Designing a minibinder against a Bacillus DinB family protein

The target was a DinB family protein from Bacillus.

Target sequence: MKDRKELLAAQFAACTNVPNWFVPLEQAVKGLNAEQAAWNDVPGANSIWSIVYHLTFWNERYLVRFNGNTPTDQVENNDVTFDVSNVDITEENWNTAVNRLMSSLLDWQDAILQADDAKLDSPVIDGEKGEWWDTIANIAIHTSYHIGQIVDIRKRQGSWNQQ

Starting binder sequence: MTKEEYNKLSEEELKKLVYEIVEVIIEHNGGKYKLSVPEIEEITKRVMKRVKEEGTLDQELVDETIEEFLK

Structure prediction before any mutation:
């Protein structure tokens, strides 16, 4: 039987670049340009770019905590984690956003594989009942949830033509 | 963390620690709480007061403080 860290790392790989029951992020964003990524279906809807930013925010925030440090940014509310209004819509900025999210997912895989059972069984933070093994699983689930939204947005905008 | 460990922290260090604990608990509740930064800061103050009085910081104390704040 494979141990928990191998199982958790495999879930992140499925979200990142290893095809499984659903397309990983790498494939989900493949071929998008910056304008397609910034596209909003209706006012107030999330763009693919806003979803990529949101995933990067939470993945990196919890990776900082997993590595024993404290995130420096305050979170006013979840809605601001989707806010990309201050980012210029350019191919360079879009490519940077995708690469940053991909790197966060790869960094998570490395961190998980280096963890021992004591770390995985430890609380996310002192005083909380939540343990790292369960939180890591939910980060993977959260990532896969949003990959589904990305694919759906691409279908709605006409940019989903998988080969 | 024990009361003795908390007492070693400066007021500012304790505030940062408690704020992060409150944040994590809110983040883990899947949108159950919709709290602004000023509200989280007020909850943090209340938790800090209770920790100084009761000597322990655990999830029950934080949950009770959030629920009381929301009433």
């Amino acid at each position: 039987m494979k141990d928990r860290k191998e199982l958790l790392a495999a879930q992140f790989a499925a979200c990142t670049n290893v095809p499984n029951w659903f397309v990983p992020l790498e494939q989900a964003v493949k071929g998008l340009n910056a304008e397609q990524a910034a596209w909003n279906d209706v006012p107030g809807a999330n763009s693919i770019w806003s979803i990529v930013y949101h995933l990067t925010f939470w993945n990196e925030r919890y990776l900082v905590r997993f590595n024993g440090n404290t995130p420096t940014d305050q979170v006013e509310n979840n809605d601001v984690t989707f806010d990309v209004s201050n980012v210029d819509i350019t191919e360079e900025n879009w490519n940077t956003a995708v690469n940053r999210l991909m790197s966060s997912l790869l960094d998570w895989q490395d961190a998980i594989l280096q963890a021992d059972d004591a770390k995985l069984d430890s609380p996310v933070i002192d005083g909380e009942k939540g343990e790292w093994w369960d939180t890591i699983a939910n980060i993977a689930i959260h990532t896969s949830y949003h990959i589904g939204q990305i694919v759906d947005i691409r279908k709605r905008q006409g940019s989903w033509n998988q080969q | 963390m024990t009361k003795e460990e908390y007492n070693k922290l400066s007021e500012e260090e304790l505030k940062k620690l408690v704020y992060e604990i409150v944040e994590v608990i809110i983040e883990h509740n899947g949108g159950k709480y919709k709290l602004s930064v000023p509200e989280i800061e007020e909850i943090t103050k209340r938790v800090m007061k209770r920790v100084k009085e009761e000597g322990t910081l655990d999830q029950e104390l934080v949950d009770e403080t959030i629920e009381e704040f929301l009433k």

All structures and outcomes here came from computational prediction, and none was measured in an experiment.

The first step made the swaps E20R+V24L+E41L in the starting binder, which served as the template. On helix 2, E20 had formed a salt bridge with target R65, hydrogen bonded to T70 and touched I125, while V24 rested against R65 and I125. E41, on helix 3, only grazed target Q74. The variant was a far poorer predicted binder and could not be placed reliably on the target. An arginine facing target R65 may have been repelled, and leucine may have crowded the space that valine filled.

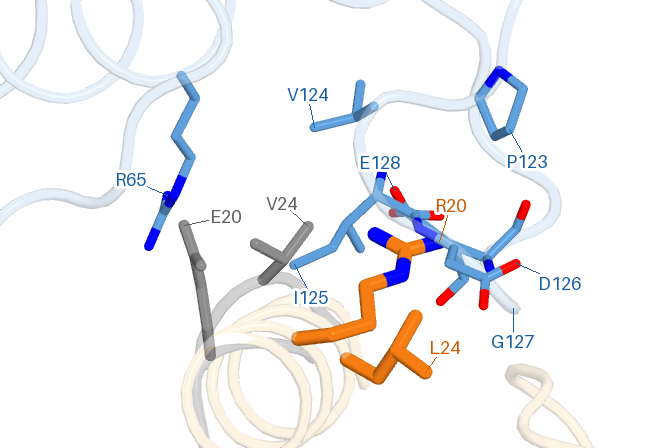
E20R+V24L laid onto the earlier design's pose near target R65 and I125, with old side chains in gray, new ones in orange and target residues in blue. These views use one predicted model apiece and draw its polar contacts as dashes; the description keeps to bonds found in a majority of the models.

Step 2 tried M1Y+E23F+E41Y. The backbone of M1 had hydrogen bonded to target D126, E23 on helix 2 had formed salt bridges with target R61 and R65, and E41 was peripheral. These swaps were expected to hurt badly. No dependable complex emerged, leaving it unclear whether the lost charges or the three bulky rings were responsible.

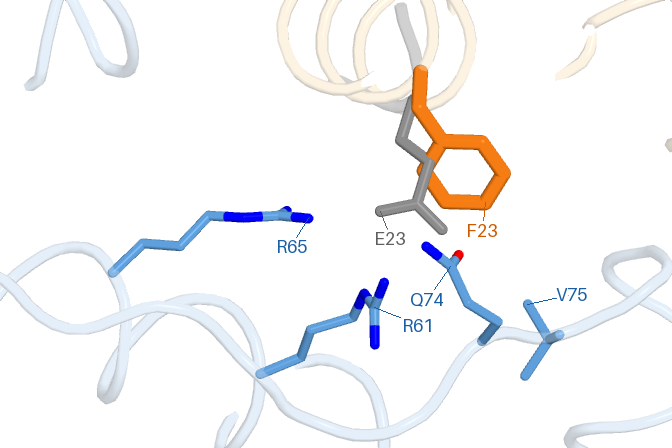
E23F beside target R61, R65, Q74 and V75.

Step 3 combined V24E+V37G+D58S+Q59Y. V24 had leaned on target R65 and I125, V37 on helix 3 lay against target Q74 and E76, and loop residue D58 brushed target G127. Q59, on helix 4, followed the target loop from G127 to K129, hydrogen bonding to its backbone. The result was a much poorer predicted binder, with no settled position. Burying a charge beside the hydrophobic target I125 was one plausible cost among several.

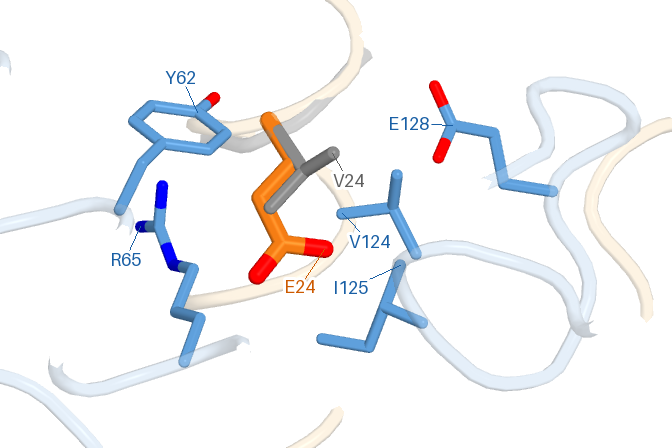
V24E overlaid on the earlier design's pose, among target Y62, R65, V124 and I125.

In step 4, E20I+S36N replaced the glutamate that bonded to target R65 and T70, along with a loop serine that scarcely reached target E76. The pair was expected to hurt severely, and the binding arrangement became uncertain. Since S36 contributed so little contact, the likelier cause was that isoleucine could not replace the polar bonds of binder E20.

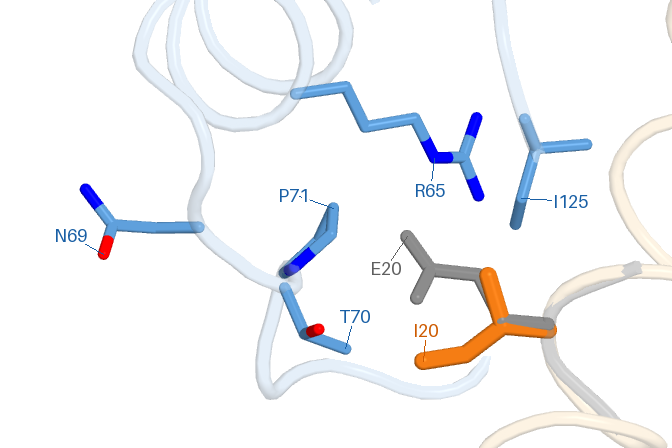
E20I superimposed on the earlier design's pose, near target R65, T70 and I125.

Step 5 introduced E27A+E41S. On helix 2, E27 had nestled against target W58 and Y62, hydrogen bonded to Y62 and paired with both R61 and R65, whereas E41 merely skimmed target Q74. This made a far poorer predicted binder that lacked a reliable placement. A site lined by arginines and a tyrosine hydroxyl suits a carboxylate, so removing that group probably explained much of the loss.

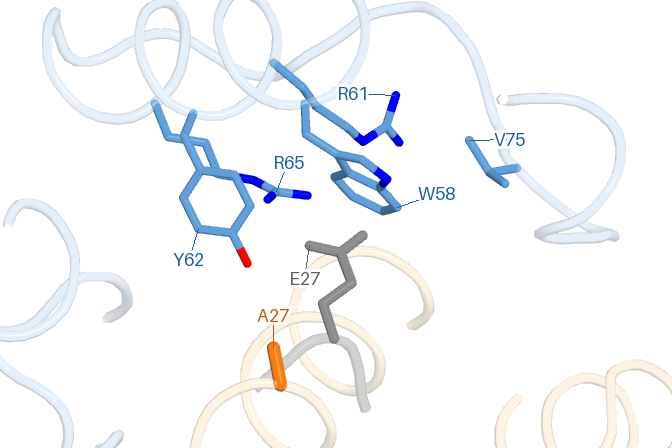
E27A with target W58, R61, Y62 and R65.

Step 6 was I21W+Q59L. I21, on helix 2, had touched target I125, and Q59 had hydrogen bonded to the backbone of target G127 and K129. The variant was a poorer predicted binder. W21 reached target I125 and D126, and L59 lay against target G127 and E128 without the hydrogen bonds. Binder E20 also lost its packing against target I125, as did binder H28 against target Y62 and E128. The large ring and the missing bonds may together have shifted the binder along this loop.

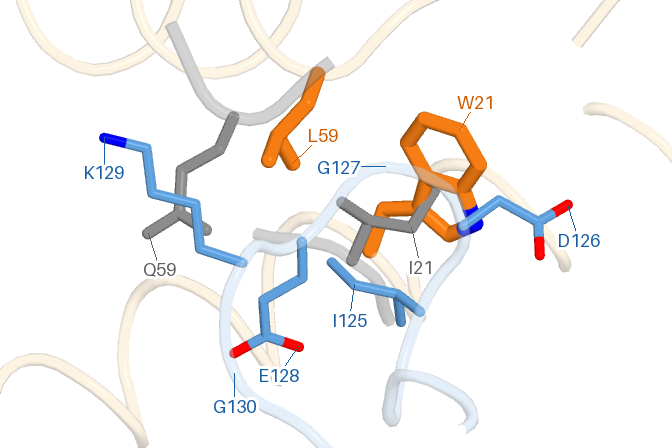
I21W+Q59L along target residues I125 to G130.

With I21K+V24F+Q59K, step 7 altered both branched side chains that met target I125, as well as the glutamine bonded to target G127 and K129. The combination was expected to hurt greatly, and it yielded no trustworthy complex. Lysine at position 21 put a charge on a hydrophobic contact, and phenylalanine at 24 was probably too large.

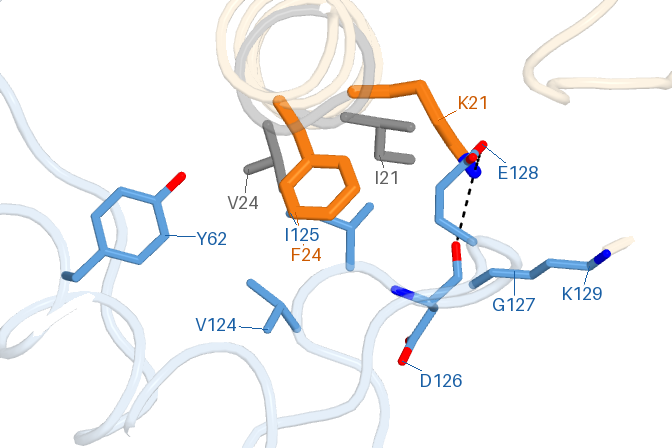
I21K+V24F near target Y62, V124, I125 and E128.

Step 8 made the swaps I40M+Q59K. I40, on helix 3, had hardly touched target V75, while Q59 gripped the target's G127 to K129 stretch. A much poorer predicted binder resulted, again without a clear placement. The lysine was the stronger suspect, because it lacks glutamine's amide and would bring a positive charge near target K129.

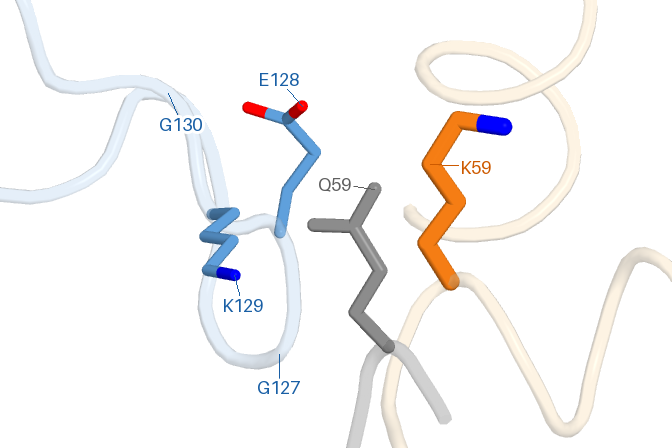
Q59K beside target G127, E128, K129 and G130.

Step 9 brought in H28K+L35F+V37T. H28, on helix 2, had sat against target Y62, V124 and E128, with a hydrogen bond to E128. Loop residue L35 grazed target E76, and V37 rested on target Q74 and E76. This design was a better predicted binder and became the template. K28 formed a salt bridge with target E128 and a hydrogen bond to T135. T37 hydrogen bonded to the backbone of target V75 and made a backbone-to-backbone bond with E76. F35 stayed marginal, and binder L17 gained contact with target I125. The charge pair and the new hydrogen bonds offered a likely explanation, although no swap was tested alone.

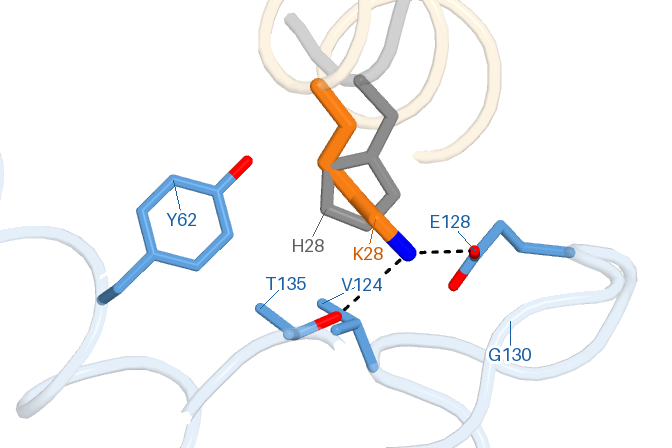
H28K with target Y62, V124, E128 and T135.

Step 10 applied Y19A+V24T to the new template, in which Y19 on helix 2 hydrogen bonded to target Q74 and V24 was tucked among target R65, V124, I125 and E128. The swaps were expected to hurt a great deal, and no reliable structure of the complex was obtained. Threonine is about the size of valine, so its polarity may have been the trouble, but the lost tyrosine bond could also have mattered.

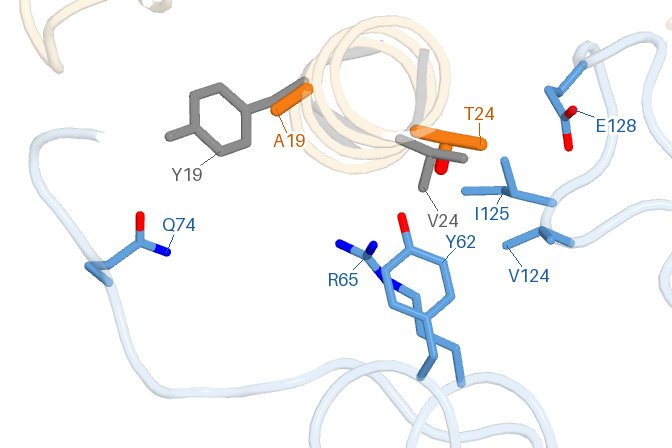
Y19A+V24T laid onto the earlier design's pose, near target R65, Q74, V124 and I125.

Step 11 placed two aspartates on helix 2 with E20D+V24D. E20 had hydrogen bonded to target T70 and touched I125, and V24 had covered target V124 and I125. The variant was a far poorer predicted binder whose position was unresolved. The shorter acid at position 20 may have fallen short of target T70, while the one at 24 would have had to shed water beside hydrophobic side chains.

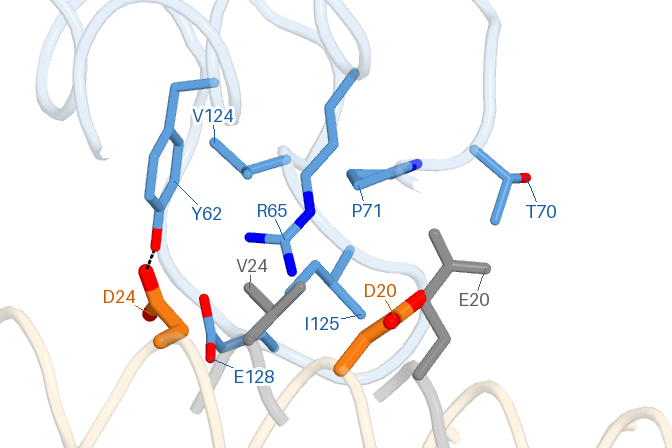
E20D+V24D among target R65, T70, V124 and I125.

In step 12 the swaps were M1F+E23Q+K34L. E23 had paired with target R61 and R65, while loop residues M1 and K34 only brushed target D126 and D79, respectively. Together they were expected to hurt markedly. F1 settled against target D126, L34 grazed target N77, and Q23 kept only faint contact with target R61, R65 and V75. Losing the salt bridges may have cost something in this combination, but so might the two hydrophobic loop residues, and the contacts did not single out a cause.

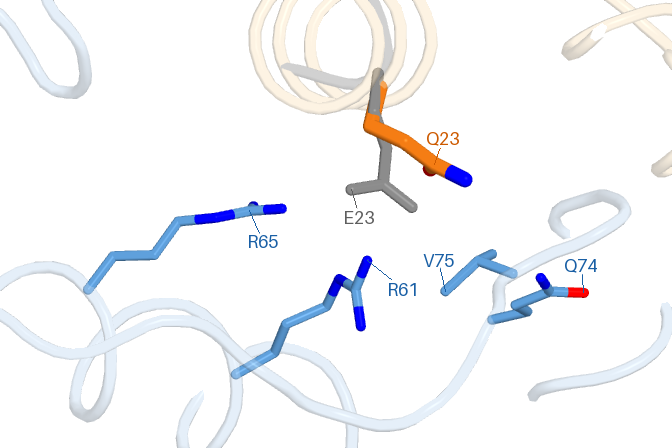
E23Q near target R61, R65, Q74 and V75.

Step 13 tried I21L+D58N. I21 had rested on target I125 alone, and D58 lay at the fringe of target G127. The pair was expected to help, and both swaps passed into the template. L21 spread across target I125, G127 and E128, while N58 remained peripheral. Binder K16 gained a hydrogen bond to target T70 and binder E60 met target K129, although binder E27 lost its packing against target Y62. Leucine branches farther from the backbone than isoleucine, which may have fitted the target loop better without adding bulk.

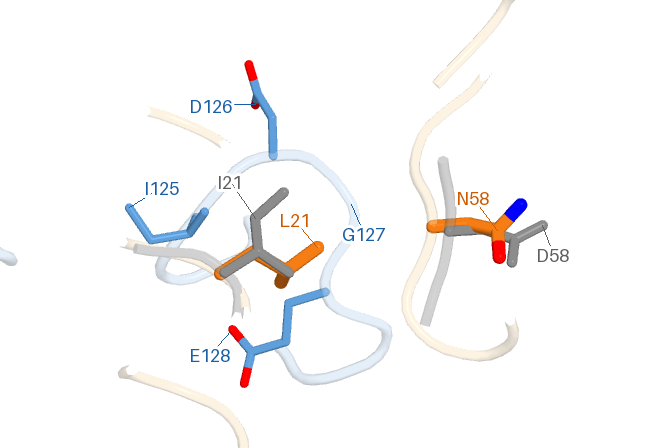
I21L+D58N beside target I125, D126, G127 and E128.

Step 14 combined E23Q+G30I+G31D+N58D. E23 still formed salt bridges with target R61 and R65, the two glycines at the end of helix 2 had no lasting target contact, and N58 skimmed target G127. The outcome was a better predicted binder, which took over as the template. I30 lay against target N77 and N78, D31 hydrogen bonded to target N78, and binder T37 gained a backbone hydrogen bond to target E76. Q23 gave up the salt bridges, the restored D58 stayed marginal, and binder K16 lost its bond to target T70. The new foothold probably outweighed these losses, and replacing glycines may also have steadied the helix. E23Q had now appeared in both a loss and a gain, suggesting that its companions decided the direction.

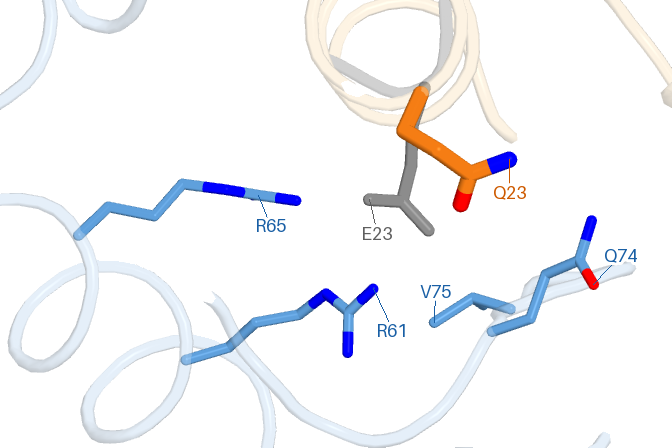
E23Q with target R61, R65, Q74 and V75.

Step 15 made L17F+E20M+F35H+I40L. L17, on helix 2, had touched target I125, and E20 had met both target I125 and T70, hydrogen bonding to the latter. F35 and I40 lightly contacted the target's Q74 to E76 stretch. This was a much poorer predicted binder. F17 reached target I125 and D126, M20 kept the packing without the hydrogen bond, H35 had no lasting contact, and L40 engaged target Q74. Binder Y19 and Q23 also gained contacts. However, binder E27 and K28 lost their hydrogen bonds to target Y62 and T135, and binder I30 left target N78. The new contacts seemed to come at the expense of more useful ones farther along helix 2.

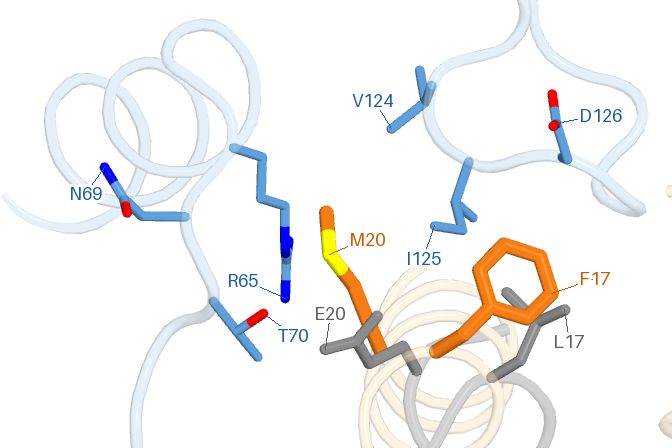
L17F+E20M near target R65, T70, I125 and D126.

In step 16, V24G+E27S shortened two side chains. V24 had filled the space by target R65, V124 and I125, and E27 had engaged target W58, R61, Y62 and R65. The swaps were expected to hurt heavily, leaving no credible bound arrangement. They probably emptied the hydrophobic contact and the neighbouring charged site at once.

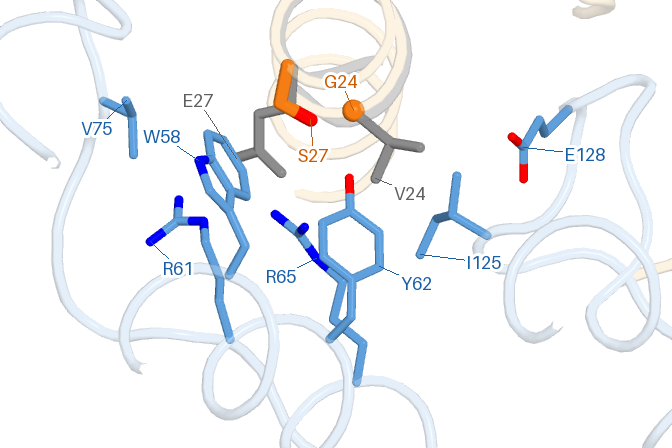
V24G+E27S overlaid on the earlier design's pose, with target W58, R61, Y62, R65 and I125.

Step 17 was E27N+F35D. E27 had bridged target R61 and R65 and bonded to Y62, while F35 only grazed target E76. The design was a far poorer predicted binder and could not be positioned with confidence. Like alanine and serine, asparagine lacks glutamate's charge and reach, which likely mattered here. An aspartate near target E76 may have added repulsion.

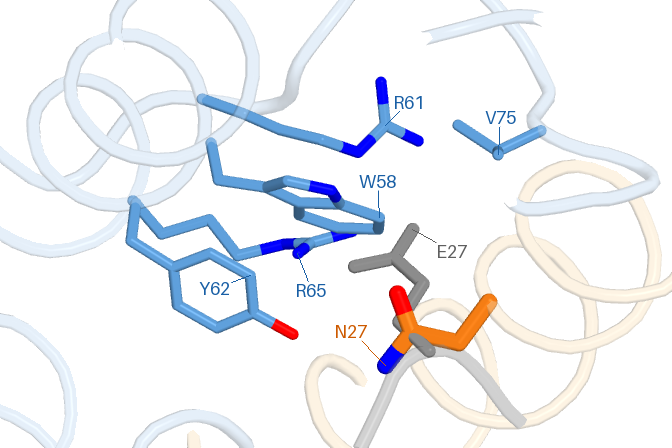
E27N superimposed on the earlier design's pose, beside target W58, R61, Y62 and R65.

Step 18 introduced V24I+D58S+Q59K. V24 had touched target R65, V124 and I125, D58 had brushed target G127, and Q59 had bonded to the backbone of target G127 and K129. The set was expected to hurt substantially. I24 kept target R65 and I125 but lost V124, S58 made no lasting contact, and K59 scarcely reached target E128. Binder L21 also lost target G127, and binder K28 its bond to target T135. Release of the target loop was a likely cause, consistent with the other Q59K variants, though the larger residue at 24 may have contributed.

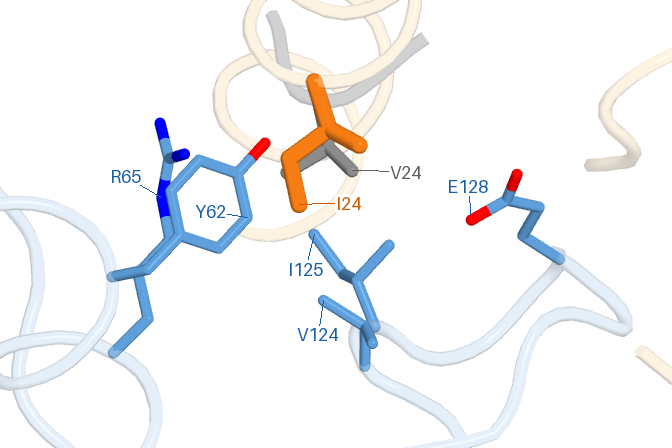
V24I among target Y62, R65, V124, I125 and E128.

The best design was the template from step 14, a far better predicted binder than the start. It carried I21L+E23Q+H28K+G30I+G31D+L35F+V37T.

Final binder sequence: MTKEEYNKLSEEELKKLVYELVQVIIEKNIDKYKFSTPEIEEITKRVMKRVKEEGTLDQELVDETIEEFLK

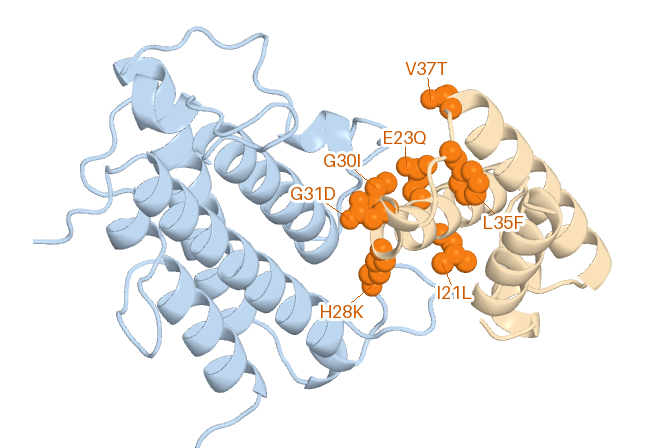
The whole final complex, with the target in pale blue, the binder in pale orange and side chains that differ from the start as orange spheres.

The predictions favored an interface built on binder helix 2, though swaps always came in groups and each preference was therefore an inference. Position 27 called for glutamate to meet target R61, R65 and Y62, and position 24 for a small hydrophobic valine against target V124 and I125. Leucines at 17 and 21 also covered target I125, and glutamate at 20 reached target T70. Lysine at 28 suited target E128 and T135, while isoleucine at 30 and aspartate at 31 extended the interface to target N77 and N78. On the flanks, threonine at 37 and glutamine at 59 supplied hydrogen bonds to the target's loops. The charge at binder position 23 was dispensable in at least one setting. The predictions disfavored designs that shortened and neutralized binder E27, replaced binder E20 or Q59, put a large ring or a charge at position 21, or made position 24 larger, smaller or more polar.